# Designing a minibinder for an archaeal peptidase domain

The target is a peptidase S24/S26A/S26B/S26C domain-containing protein from Archaea.

Target sequence: MDSRFLDIRVKGDSMWPTLEDGSVVRFERISGTALQINQIVLCNHPLRAKFLVIKRISSIDDKTAFLVGDNPDPTASEDSHNFGRVEIKNILACMIEN

Starting binder sequence: SIIEYFIRLLEYLVKNGSEKAFEILKEYFQENIIKASEILEEVERRLSSPEHLRRLEEYREALAPEVQ

All structures and binding outcomes here are computed predictions, and it would take experiments to confirm them.

## Helices 3 and 4 and the C-terminal tail

Q: Which direction does predicted binding move with the binder mutations I33V and V67F?

A: Downward, so the starting design remains the incumbent, our best so far. Binder I33 rests on target L52, while binder V67 nestles among target I8, L42, L52, V53 and I54. The candidate has no reliable pose to inspect, but phenylalanine may be too bulky for that hydrophobic pocket.

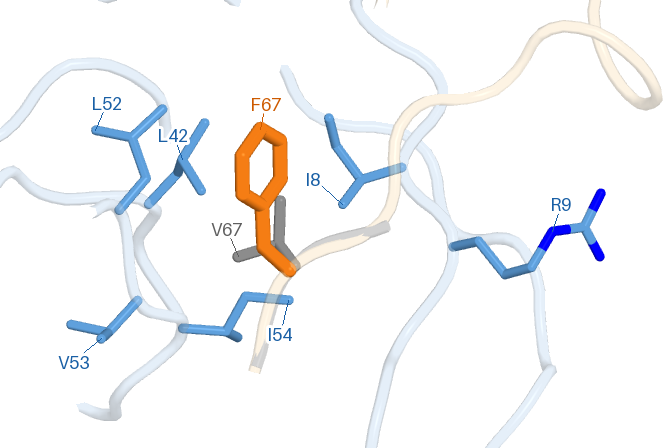
V67F near target I8, L42, L52 and I54, with the old side chain gray, the new one orange and target residues blue. These views use one predicted model apiece and draw its polar contacts as dashes; the text follows the consensus of the predictions, so the two can differ.

Q: Do E38R and P65D bring about stronger predicted binding than the incumbent's?

A: No, modelled binding weakens sharply. Binder E38 forms a salt bridge with target R29, which arginine would probably repel. Binder P65 lies against target I8, a poor partner for charged aspartate. Both explanations are inferences, since the candidate's placement is uncertain.

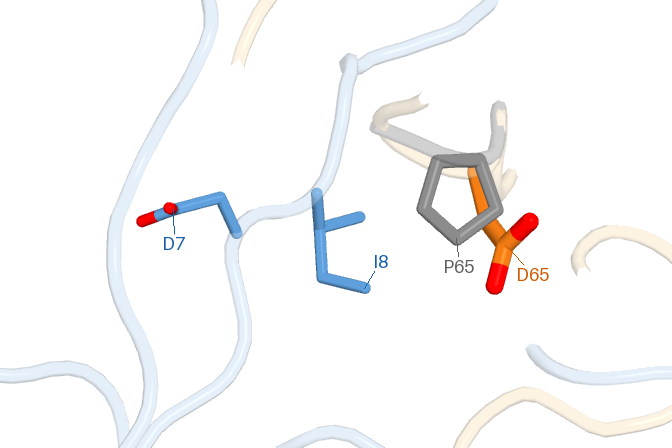
P65D beside target D7 and I8.

Q: I need a binder predicted to be at least as good as the incumbent. Does the candidate with I34E, A64L and E66A clear that bar?

A: No, it is predicted to fall far short. Binder I34 touches target L92, binder A64 meets target D7 and I8, and binder E66 lies along target R9 and K11. The new contacts are unresolved. Charge beside a leucine, crowding, or losing an acid near two basic residues could each hurt.

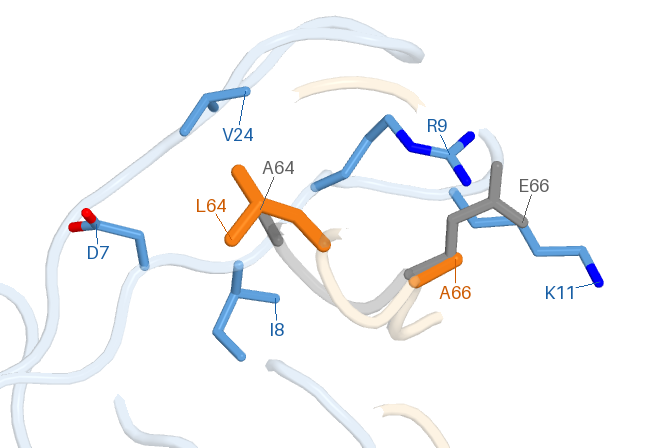
A64L and E66A with target D7, I8, R9 and K11.

Q: Is E38L with R60E a predicted upgrade over the incumbent?

A: No, it's a large computed downgrade. Leucine cannot keep binder E38's salt bridge to target R29. Binder R60 sits near target R26, so reversing its charge looks attractive, but it also touches target D7, which glutamate might repel. No dependable pose emerges to settle the matter.

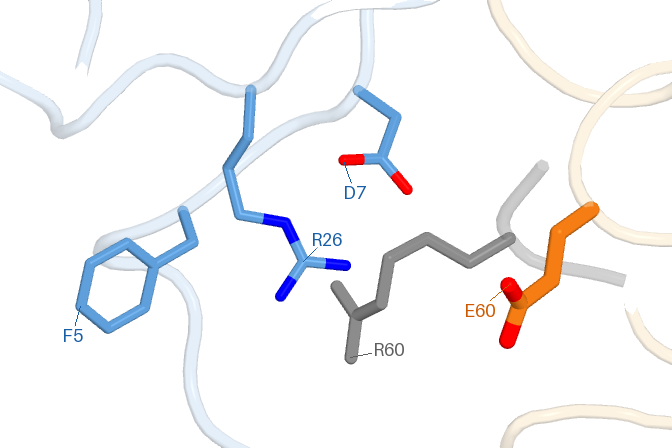
R60E with target F5, D7 and R26.

Q: Tell me whether P65F, E66I and Q68M affect how the binder is predicted to bind.

A: They seem to: predicted binding weakens greatly. In the incumbent's tail, P65 and Q68 make backbone-to-backbone hydrogen bonds with target R9 and I54, respectively. The candidate cannot be placed with confidence, but a greasier tail may be ill suited to the charged target R9 and K11.

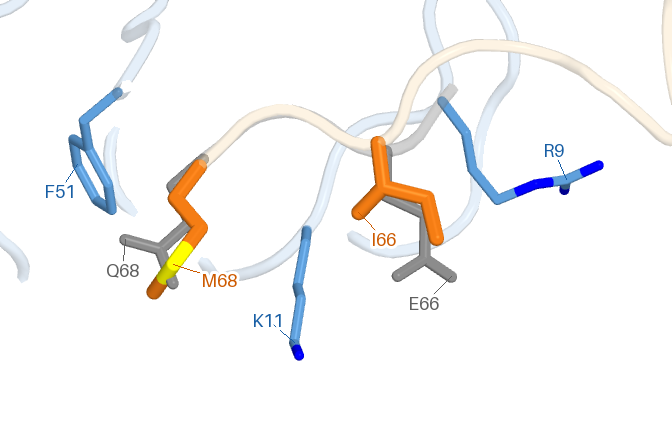
Q68M and E66I near target R9, K11 and F51.

Q: Do I34E and S37E compromise predicted binding relative to the incumbent?

A: Yes, the predicted loss is severe. Binder S37 fits against target L6 and hydrogen-bonds to target R29 and the backbone of target F5. The new arrangement is unclear, though glutamate may be too long here, and too polar to replace binder I34 against target L92.

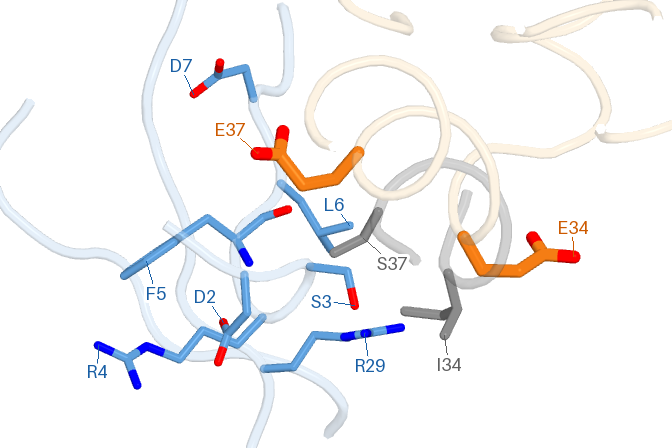
S37E and I34E with target F5, L6 and R29.

Q: Which direction does predicted binding move with E61R and V67E?

A: Steeply downward. Binder E61 touches target V24 and makes a backbone hydrogen bond with target R9, while binder V67 fills the hydrophobic pocket. Burying a charge there is probably costly, but with two mutations and no trustworthy pose, the blame cannot be divided.

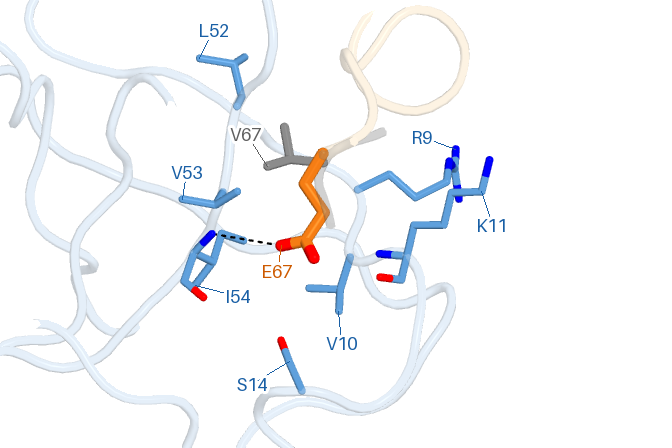
V67E among target R9, K11, L52, V53 and I54.

Q: Do S37N and P65V bring about stronger modelled binding than the incumbent's?

A: No, predicted binding weakens. Asparagine may crowd the spot that binder S37 occupies beside target F5 and L6. Valine could still touch target I8, but lacks the proline ring that may hold the tail in shape. The candidate's own contacts remain uncertain.

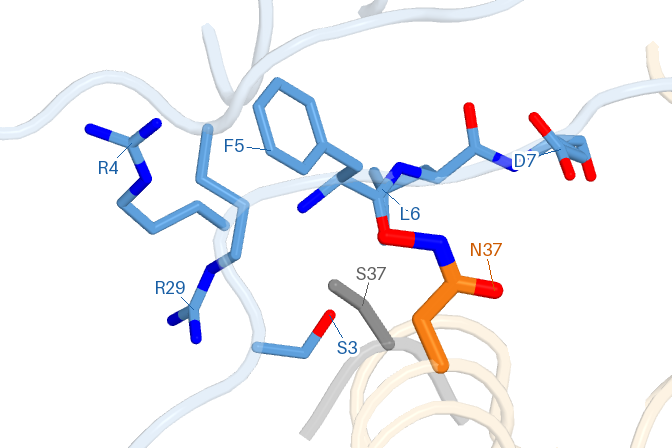
S37N beside target F5, L6 and R29.

## The helical faces and their surroundings

Q: I need predicted binding at least as good as the incumbent's. Does I34F with E44Q clear that bar?

A: Yes, it is predicted to surpass it, and becomes the incumbent. Where binder I34 reaches only target L92, F34 spans target L6, R29 and L92. Binder position 44 has no steady contact before or after, so the broad ring is the likelier cause.

Elsewhere, binder I33 shifts from target L52 to I8, and binder A64 picks up target V24. The gain comes even though binder S37 loses its hydrogen bond to target F5, and binder E41 its salt bridge to target R29.

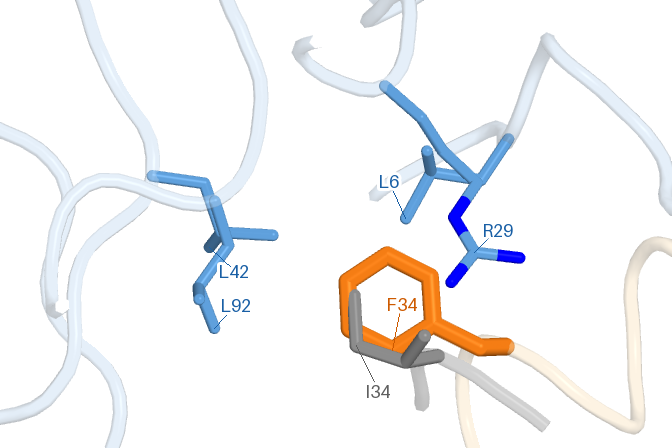
I34F with target L6, R29, L42 and L92.

Q: Is S37A with E61V a predicted upgrade over the incumbent?

A: Yes, it's a computed upgrade, and both mutations carry forward. Binder A37 touches target L6 just as serine does, suggesting that the hydroxyl has become dispensable. Binder V61 keeps the backbone hydrogen bond to target R9 but leaves target V24, and binder A64 leaves target D7. These contacts don't explain the improvement.

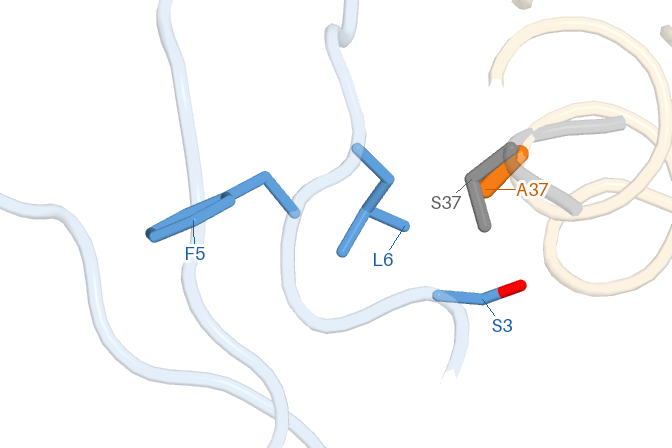
S37A beside target S3, F5 and L6.

Q: Tell me whether E23K and Y28F affect predicted binding.

A: They seem to: modelled binding weakens, and the incumbent stays. Both positions lie in binder helix 2, with no lasting target contact in either design. An effect on the binder's own fold is possible, but the interface offers no explanation.

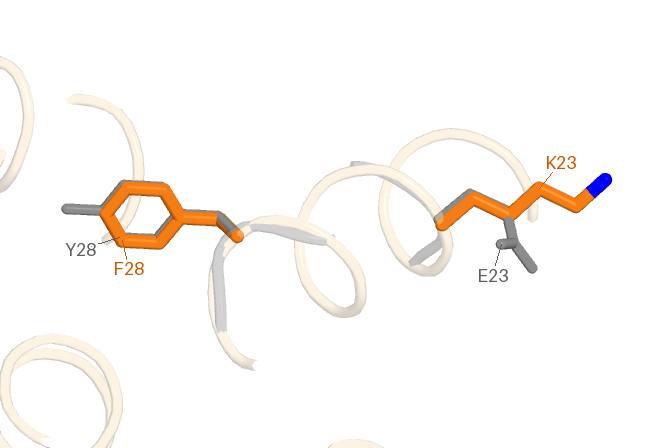
E23K and Y28F, with no target residue close enough to draw.

Q: Do F34E and E66A compromise predicted binding relative to the incumbent?

A: Yes, the computed drop is large. Binder E34 trades the ring's packing on target L6, R29 and L92 for a salt bridge to R29. Binder A66 keeps target K11 but loses target R9. Binder R60 also gains a salt bridge to target D7, yet the new charge pairs apparently cannot replace the lost packing.

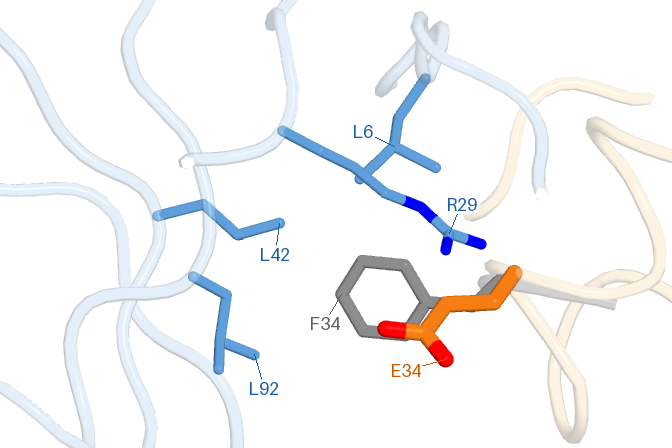
F34E with target L6, R29 and L92.

Q: Which direction does predicted binding move with L25V, K35E and R45K?

A: Upward, and all three join the incumbent. None of these positions in binder helices 2 and 3 steadily touches the target, before or after, so any effect is presumably indirect. Binder I33 returns from target I8 to L52, binder A37 moves from target L6 to S3, and binder E41 now leans on target D2. Helix 3 may be sitting a little differently.

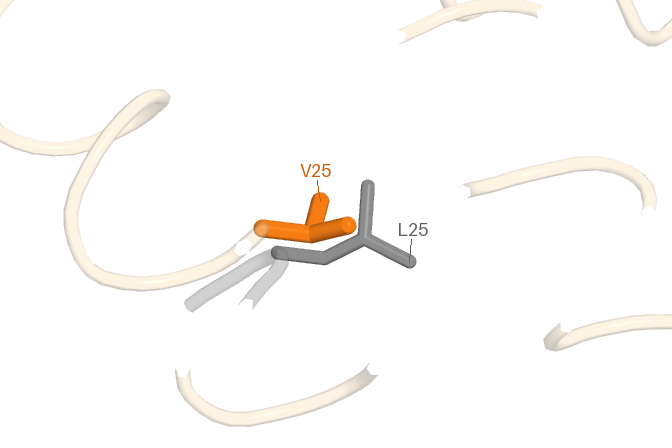
L25V, with no target residue near enough to show.

Q: Do V25L, F34I and A37S bring about stronger predicted binding than the incumbent's?

A: No, restoring these three starting residues greatly weakens modelled binding. Binder S37 regains its hydrogen bond to target F5, but binder I34 holds only target L92, giving up L6 and R29. Binder Q44 and R60 both lose target M1, while binder position 25 stays off the interface. The missing ring is a plausible contributor.

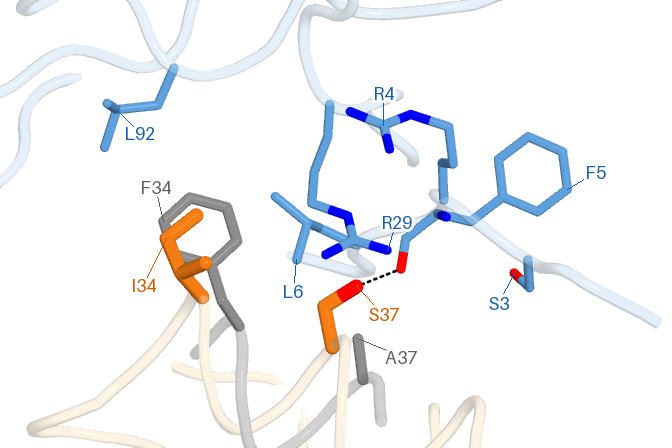
A37S and F34I with target F5, L6, R29 and L92.

## The binder's tail and the target's N-terminus

Q: I need a candidate expected to at least match the incumbent. Does one with A64Y, V67W and Q68F clear that bar?

A: No, its predicted binding falls far short. Binder A64 fits against target I8 and V24, binder V67 occupies the pocket, and binder Q68 lies beside target K11. Three aromatic rings may be more than this stretch can hold, though there is no convincing pose to check.

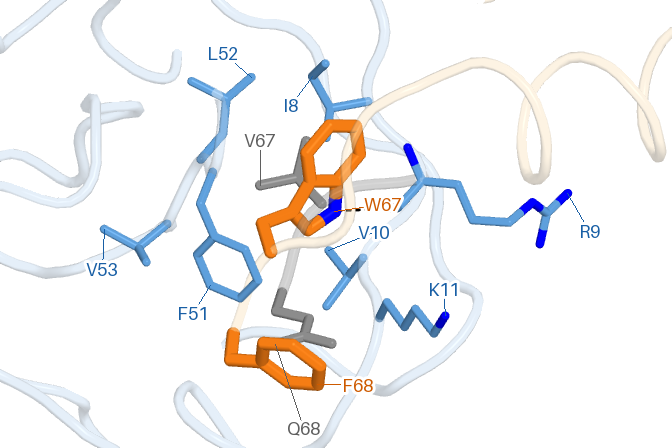
V67W and Q68F near target I8, K11, F51 and L52.

Q: Are F34I, Q44R and E66D together a predicted upgrade over the incumbent?

A: No, they're a major computed downgrade. Binder I34 only grazes target R29 and L92, binder R44 loses glutamine's hydrogen bond to target M1, and binder E41 loses its hydrogen bonds to target S3. Binder D66 gains a salt bridge with target R9, which apparently fails to compensate.

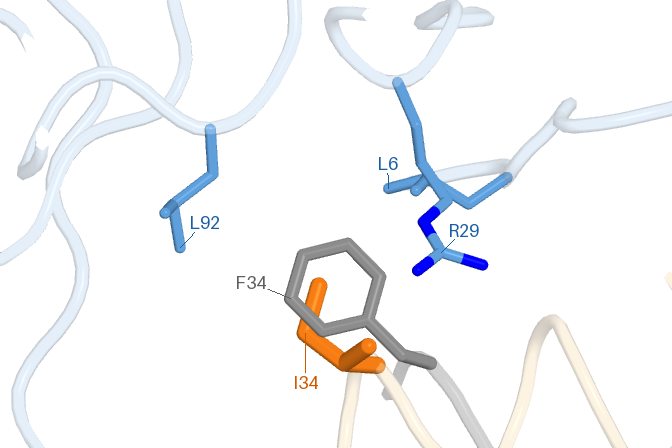
F34I with target L6, R29 and L92.

Q: Tell me whether P65D and V67D affect modelled binding.

A: They seem to: predicted binding drops steeply. Binder P65 and V67 both cover target I8, and the valine also fills the pocket. Where the mutated tail settles is uncertain, but two aspartates would probably pay heavily to shed water against this nonpolar surface.

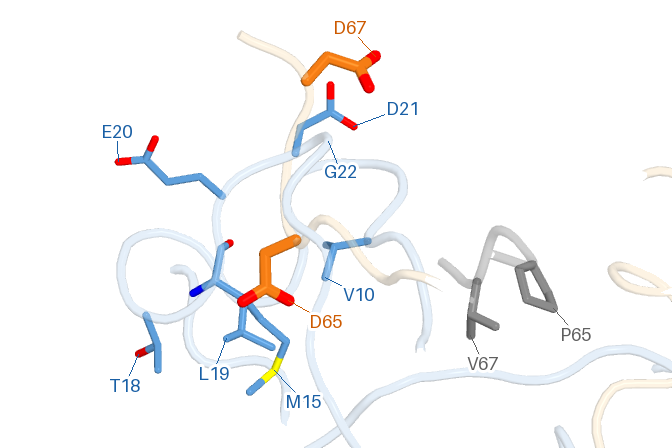
V67D and P65D, with the candidate laid onto the incumbent's pose and target V10, M15, T18 and L19 drawn.

Q: Do Q44R and R60I compromise predicted binding relative to the incumbent?

A: Yes, binding is expected to weaken. Binder R44 touches target M1 but lacks glutamine's hydrogen bond to its backbone. Binder I60 keeps target D7 and loses target M1, and binder P65 slips off target I8. Those losses may outweigh binder I33's new contacts with target L6 and I8.

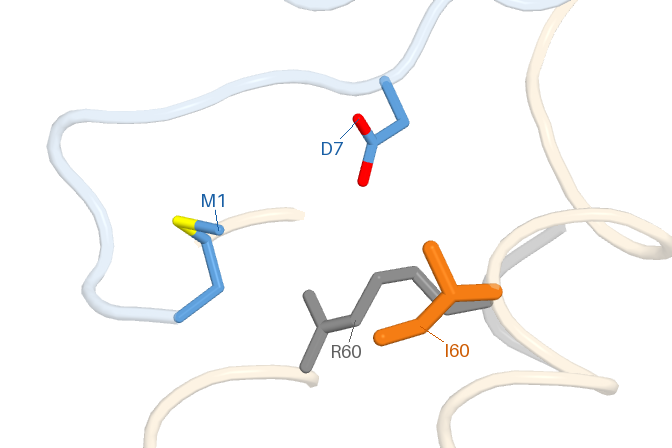
R60I with target M1 and D7.

Q: Which direction does predicted binding move with E41H and A64Y?

A: Far downward. Binder H41 gives up glutamate's contact with target D2 and hydrogen bonds to target S3, bonding to the backbone of target M1 instead. Binder Y64 keeps target V24 but exchanges target I8 for D7 and R9. Binder A37 also leaves target S3. Either the disturbed polar network or the bulky tyrosine could be responsible.

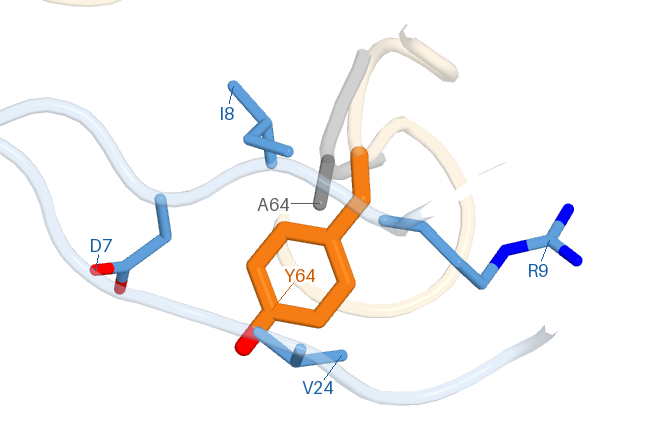
A64Y among target D7, I8, R9 and V24.

## The whole interface

The best design carries L25V, I34F, K35E, S37A, E44Q, R45K and E61V. It is predicted to bind far better than the start, and its interface is modelled with confidence.

Final binder sequence: SIIEYFIRLLEYLVKNGSEKAFEIVKEYFQENIFEAAEILEEVQKRLSSPEHLRRLEEYRVALAPEVQ

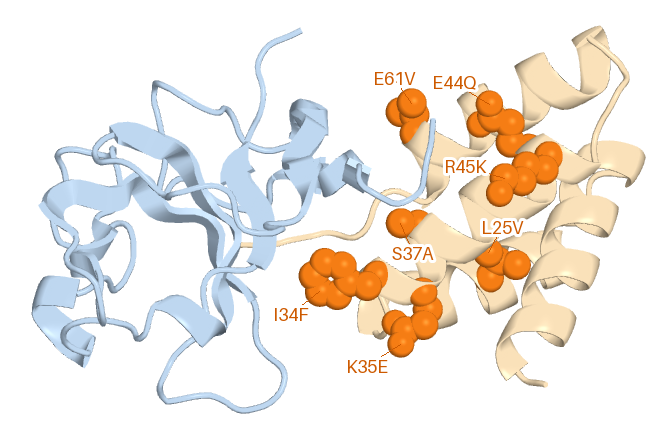
The final complex, with the target pale blue, the binder pale orange and side chains that differ from the start as orange spheres.

So what does this target want? Every candidate combines mutations, so preferences at single positions are inferences. In the binder's tail, the predictions favor compact, nonpolar A64 and P65 over target I8, and V67 in the pocket of target I8, L42, L52, V53 and I54. They favor keeping the binder's polar E66 and Q68 beside target K11, with the tail's backbone bonded to target R9, K11 and I54.

On the binder's helices, they favor aromatic F34 across target L6, R29 and L92, and a small residue at 37. Binder E41 and Q44 supply hydrogen bonds to the target's N-terminus, while binder R60 reaches target M1 and D7.

The predictions argue against acids at binder positions 34, 65 and 67, large rings in the tail, and giving up broad packing for a salt bridge.